Fitting a nanobody to the strands and loops of UreE

On the urease accessory protein UreE from Pseudomonadota, the site considered here mixes small and medium nonpolar side chains with hydroxyl groups and charges, most of them negative. The chemical problem is to cover enough of this varied surface while compensating any polar group that loses its water.

The target sequence, which may be one domain of the protein, is: MLILNQRTQQLATDSVALAYDERKRSRLKVTLASGAEAGIFLERGDHLHGGDKLAAEDGSAVVEILAAPEKLIEAIADSPLLFARAAYHLGNRHVPVQILPTENGGKLRFQTDHVLAEMVRGLGCSVSDAEAPFQPESGAYGGGHHHGDESATDLHNPGHGPHRSVPKIHEFKPR

The starting binder, a nanobody of 113 residues, is: QVQLVESGGGLVQPGRSLRLSCAASGYTLSFALMAWYRQAPGKQRELVASIINPDRIKYADSVKGRFTISRDNGKNTVYLQMNSLKPEDTAVYYCNVNGSDYWGQGTQVTVSS

Computed backbone of the complex, before any changes:
Amino acid sequence: MLILNQRTQQLATDSVALAYDERKRSRLKVTLASGAEAGIFLERGDHLHGGDKLAAEDGSAVVEILAAPEKLIEAIADSPLLFARAAYHLGNRHVPVQILPTENGGKLRFQTDHVLAEMVRGLGCSVSDAEAPFQPESGAYGGGHHHGDESATDLHNPGHGPHRSVPKIHEFKPR
Amino acid sequence: QVQLVESGGGLVQPGRSLRLSCAASGYTLSFALMAWYRQAPGKQRELVASIINPDRIKYADSVKGRFTISRDNGKNTVYLQMNSLKPEDTAVYYCNVNGSDYWGQGTQVTVSS
């Protein structure tokens, strides 16, 4: 079993497609596109994005992480104001949201949730099911864990079970 | 620079078959997540099928049992075999690599009597 524990910029020799919730885990066992078994071991809070590469500890492989298509809600806002309002309300609930611009407004993608779908529909968005890669907005201050917590309170993502809510976004935009 | 070229579209009668091809240059597809999407006029682009290895194939419910995605690494090409075509399959079909934002011209499939 390969041990994948080091970020790298080397050319990939293998790959694995993972959904968003899998890419958030600090430890998971995966089957690579080659059929090889691997374990991913990252620091807690260190998230994987599509395009990230991990080197095997023994130097035998470089594995690219790919964003697997997954079931999502897609909300379309036909104006800049509606787009901003919808993003604000989703962000206020700490919902991971992928933000995609359009000519007259934008698209917002998030994991399937009936209550959130009704909320954005009530704001005036067109809402539909989608199946696509999910790469939600990352932190404005870059990725990674920080020491010496500020007094800032982590917020929960309601209705999705226990997880870390982060009032600050900690990741550089990839690519 | 990666280039993806879709081909194999056309006008066919309902119940007939087409085989779409997606050929790559400047990129080796062996470990890529390859997908076919389609977009009908006035509709959102939707996933049709995806493949990363033979054990990890996904199909939209509307095409299961009729469409087959496959990959020929020797030709650096991904295929979509479309059997039992219906008017509802009419769309521009695009291939996509690794969930990228790159979209080519696509290939038109029109199913009508």

All structures are computed, and the effect of each substitution is inferred from the predicted interface rather than measured. Numbering is sequential along each chain and follows no antibody scheme. Each variant is made from, and compared with, the best design so far, called the template.

The first substitution, N98D, lies in the binder's CDR3, where Asn98 rests against the target's Leu66. For N98D, the model expects binding to fall sharply. No reliable bound arrangement emerges. Aspartate is almost the same size as asparagine, so the likely cause is the new charge or the lost hydrogen bond donor. A carboxylate would be poorly placed near the target's nonpolar Leu66 and acidic Glu64.

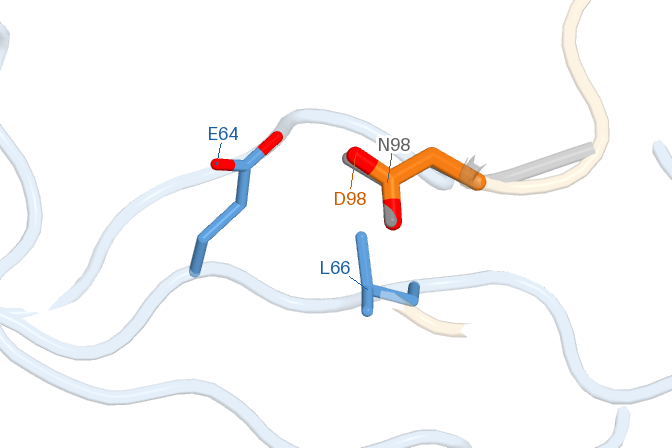
N98D is shown with the old side chain in gray, the new one in orange, and target residues Glu64 and Leu66 in blue. The close-ups each come from a single predicted structure, whose polar contacts are dashed; the text follows the consensus of the predictions, so the two can differ.

F31Y adds a hydroxyl to Phe31 of CDR1, which lies against the target's Thr13 and Asp14 and forms a backbone hydrogen bond to its Ser15. Predicted affinity for this variant goes down. Tyr31 keeps those contacts and also reaches the target's Ala33 and Ser34 as the binder shifts. The hydroxyl may cost more to desolvate than it gives back.

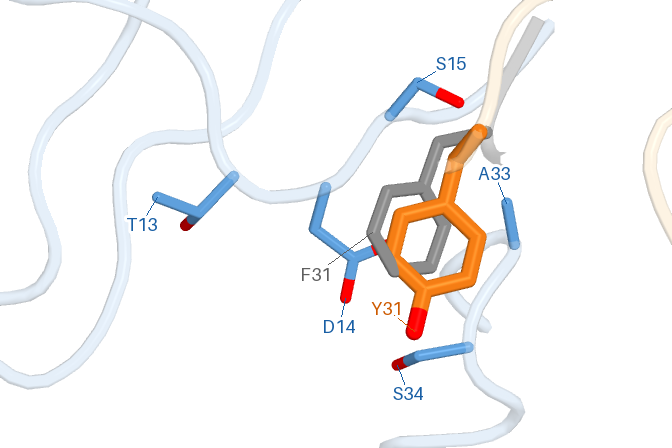
F31Y is shown with target residues Thr13, Asp14, Ser15, Ala33 and Ser34.

F31D/I52D/N98I changes the binder's Phe31 and Asn98 together with Ile52 of CDR2, which contacts the target's Val16, Ala17 and Ala33. If these substitutions are made, the nanobody is expected to bind far worse. The model cannot place it with confidence. Replacing two hydrophobic contacts with carboxylates is a plausible cause, although the three effects cannot be separated.

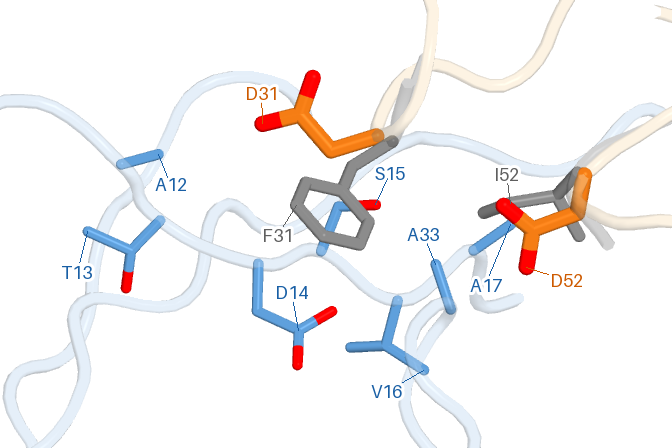
F31D and I52D are laid onto the template's pose beside target residues Ala12 to Ala17 and Ala33.

I52L moves a branch in the binder side chain that meets the target's Val16, Ala17 and Ala33. Its modelled affinity is higher than the template's. The binder shifts, and Leu52 keeps Val16 and Ala33 while leaving Ala17. Since the two residues are isomers, the gain probably comes from shape, with leucine branching one carbon farther from the backbone. This variant becomes the template.

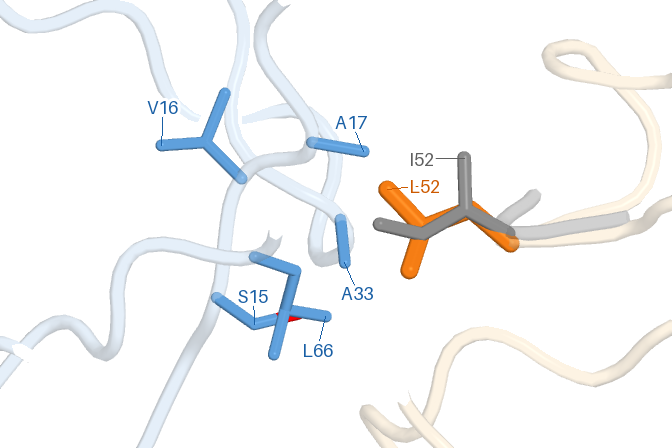
I52L is shown with target residues Ser15, Val16, Ala17, Ala33 and Leu66.

Y27S/F31I/M34V alters CDR1. The binder's Tyr27 only grazes the target's Glu64, and Met34 has no persistent partner on the target. Phe31 now contacts the target's Thr13, Asp14, Ala33 and Ser34, with its backbone still bonded to Ser15. Benchmarked against the template, the variant ranks higher for predicted binding. In a shifted pose, Ile31 covers Ala12, Thr13 and Asp14 and retains the hydrogen bond, while Ser27 and Val34 make no lasting contact. A compact aliphatic group may suit this stretch better than a ring, but the other substitutions could contribute by shaping the loop. All three are carried forward.

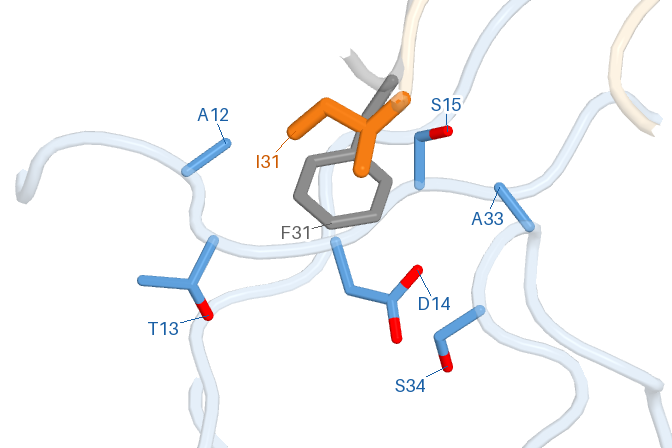
F31I is shown with target residues Ala12 to Ser15, Ala33 and Ser34.

L33Y replaces Leu33 of CDR1, which lightly brushes the target's Ala17, Leu66, Ala67, Ala68 and Pro69. Here the model expects binding to fall steeply. Tyr33 settles against Pro69 and the binder moves. Its Leu47 loses contact with Pro69, and its Asn53 loses a hydrogen bond to the backbone of the target's Ala33. The ring probably needs more room than is available, disturbing contacts elsewhere.

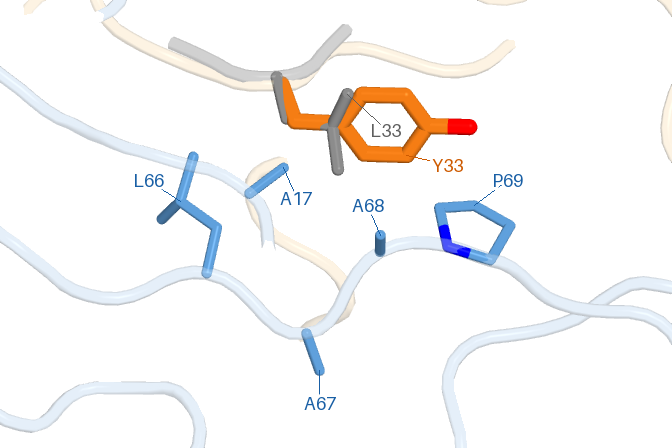
L33Y is shown with target residues Ala17 and Leu66 to Pro69.

L33I puts an isomer in place of the same lightly touching leucine. Predicted affinity goes down. Ile33 presses more firmly on the target's Ala17, Leu66 and Pro69, but the pose changes and the binder's Leu47 again parts from Pro69. Branching next to the backbone seems to tighten the local fit at the expense of the wider interface.

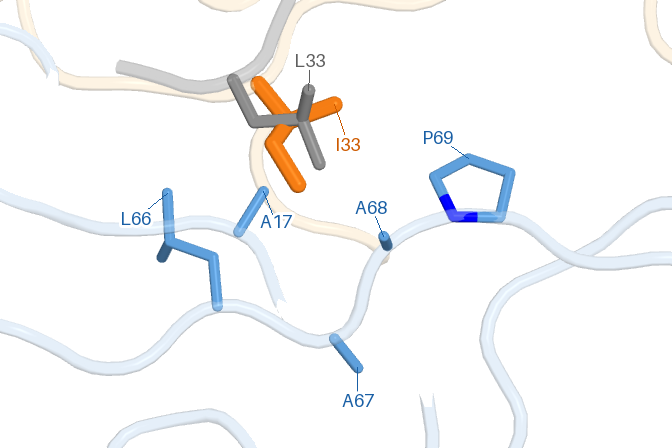
L33I is shown with target residues Ala17 and Leu66 to Pro69.

G99M adds a long, flexible side chain in CDR3, where Gly99 makes only glancing contact with the target's Pro133. With this substitution, the nanobody is predicted to bind about equally well. Met99 lies against the target's Pro69 and Pro133 in an adjusted pose. The added packing may be offset by the cost of ordering methionine or giving up glycine's backbone freedom. The template keeps Gly99.

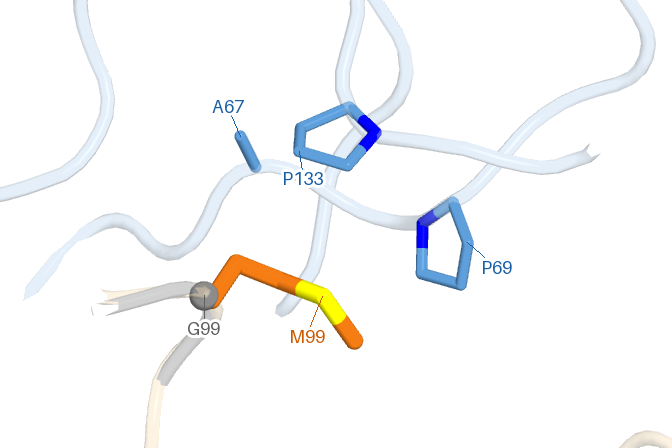
G99M is shown with target residues Ala67, Pro69 and Pro133.

S30R introduces a positive charge in CDR1, where Ser30 has no consistent contact with the target. Computed affinity is higher than the template's. The binder shifts, yet Arg30 finds no regular partner either, so the contacts do not explain the gain. Longer-range attraction to the site's acidic residues is one possibility. Arg30 joins the template.

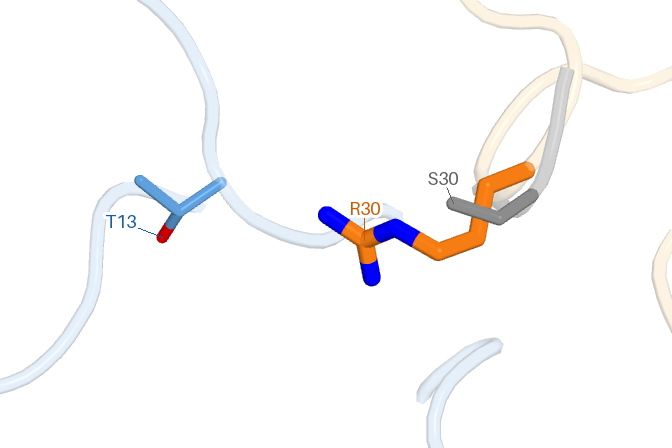
S30R is shown with target residue Thr13.

L52I restores the starting residue where the binder's Leu52 meets the target's Val16 and Ala33. Compared with the template, this variant ranks lower for predicted binding. Ile52 sits against the target's Ala17 and Ala68, and CDR1 slides along the surface. The binder's Ile31 leaves Ala12, Thr13 and Asp14, its Leu29 takes over Ala12 and Asp14, and the backbone of Arg30 bonds to the target's Ser15. Side-chain shape at position 52 thus appears to help align the neighbouring loop.

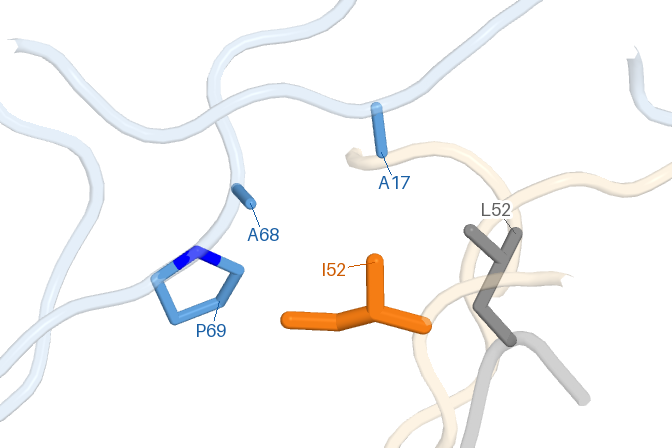
L52I is shown with the template laid onto the variant's pose, beside target residues Ala17, Ala68 and Pro69.

L33F places a ring without a hydroxyl where the binder's Leu33 skims the target's Ala17 and Leu66 to Pro69. Its predicted affinity, set against the template, comes out far behind. No dependable pose is found. Since phenylalanine and tyrosine both fare badly, ring bulk is a likelier explanation than tyrosine's polarity.

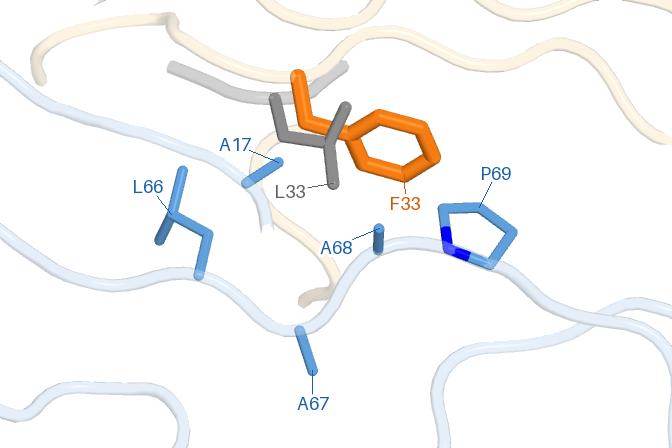
L33F is shown with target residues Ala17 and Leu66 to Pro69.

N98Y exchanges the binder's small amide beside the target's Leu66 for a large aromatic group. The model expects a large fall in binding. Tyr98 lies against the target's Pro69 instead, and the displaced binder brings its Leu33 onto Leu66. Meanwhile its Ile31, Gln44 and Leu47 lose their packing with the target's Ala12, Ile76 and Glu131, respectively. Together with N98D, this suggests that the position needs a side chain both small and neutral.

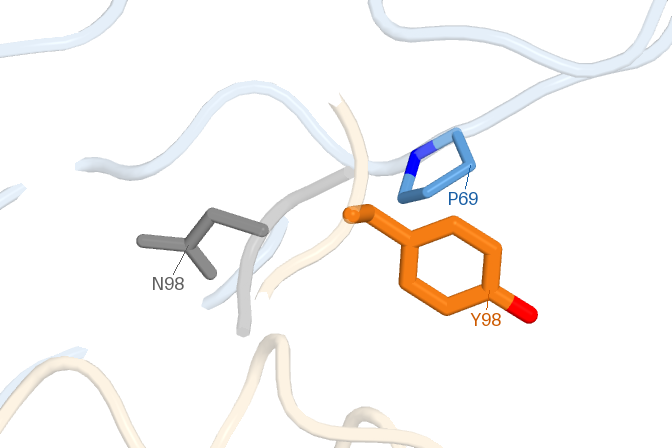
N98Y is shown with the template laid onto the variant's pose, beside target residue Pro69.

L52V shortens the binder side chain that touches the target's Val16 and Ala33. Predicted affinity drops a long way. Like isoleucine, Val52 moves to the target's Ala17 and Ala68, and the binder's Ile31 leaves Ala12, Thr13 and Asp14. New contacts from the binder's Arg30, Ala32 and Leu33 to the target's Ser34, Ser15 and Pro69, respectively, do not compensate. Valine shares isoleucine's early branch and has less reach, which may explain the larger loss.

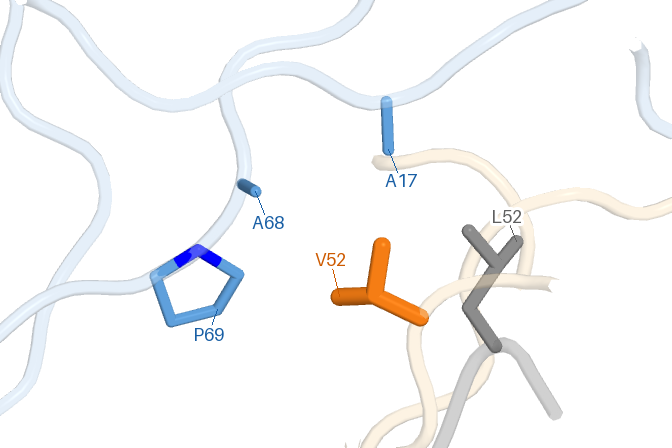
L52V is shown with the template laid onto the variant's pose, beside target residues Ala17, Ala68 and Pro69.

I31E puts a carboxylate where the binder's Ile31 covers the target's Ala12, Thr13 and Asp14 and bonds through its backbone to Ser15. If I31E is made, the nanobody is expected to bind much worse. The model settles on no convincing complex. Repulsion from Asp14 and the cost of partly burying a charge are both likely contributors.

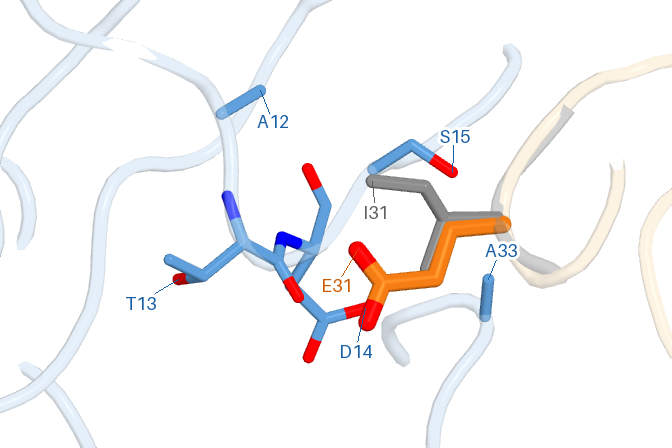
I31E is laid onto the template's pose beside target residues Ala12 to Ser15 and Ala33.

I31L/L52D/G99L changes all three binder loops, at Ile31 on the target's Ala12 to Ser15, Leu52 on its Val16 and Ala33, and Gly99 at the edge of its Pro133. Set against the template, the variant's modelled affinity comes out far behind, and its placement is too uncertain to assign contacts. Aspartate facing a nonpolar patch is the natural suspect, but no variant tests that substitution alone.

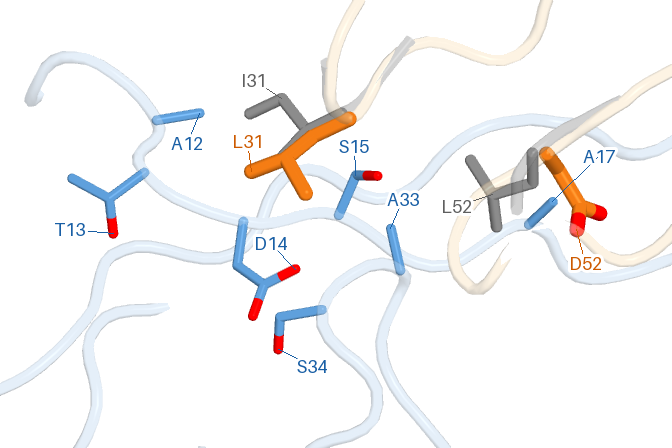
I31L and L52D are laid onto the template's pose beside target residues Ala12 to Ser15, Ala17, Ala33 and Ser34.

The best design overall carries Y27S/S30R/F31I/M34V/I52L. It is predicted to bind far better than the starting nanobody, although confidence in its modelled interface is only moderate.

Its sequence is: QVQLVESGGGLVQPGRSLRLSCAASGSTLRIALVAWYRQAPGKQRELVASILNPDRIKYADSVKGRFTISRDNGKNTVYLQMNSLKPEDTAVYYCNVNGSDYWGQGTQVTVSS

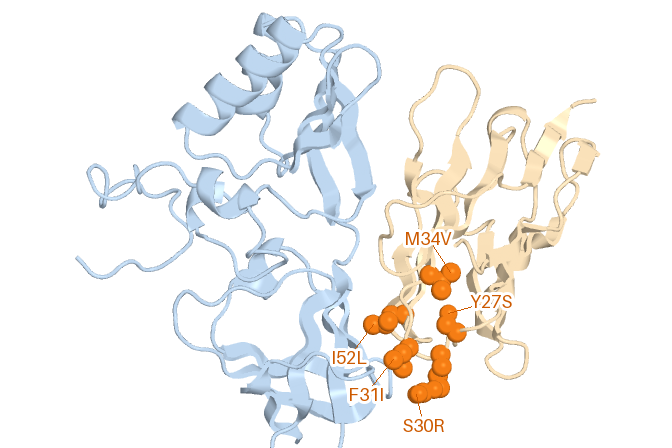
The final complex is shown with the target in pale blue, the binder in pale orange, and the side chains that differ from the start as orange spheres.

The predictions favor a binder that meets this site with aliphatic side chains of particular shapes. Binder position 52 prefers leucine against the target's Val16 and Ala33, ahead of isoleucine and well ahead of valine. Position 31 suits a nonpolar residue along the target's Ala12 to Asp14, with its backbone bonded to Ser15. Isoleucine serves there, though its advantage appears only alongside Ser27 and Val34. Position 33 favors leucine despite its light contacts, and position 98 favors the small, neutral asparagine beside the target's Leu66. Arginine helps at position 30 without a fixed partner, and position 99 tolerates methionine without gain.

Several untested binder positions complete the modelled interface. Asn53 touches the target's Ala33 and hydrogen bonds to its backbone. Lys58 bonds to the backbone of the target's Pro69 and forms a salt bridge with Glu131, which the framework's Leu47 also contacts. Gln44, also in the framework, meets the target's Ile76 and hydrogen bonds to its Lys107. The predictions favor preserving this arrangement and avoiding acidic side chains at binder positions 31 and 98, and probably 52, aromatic rings at 33 and 98, and branching next to the backbone at 33 and 52.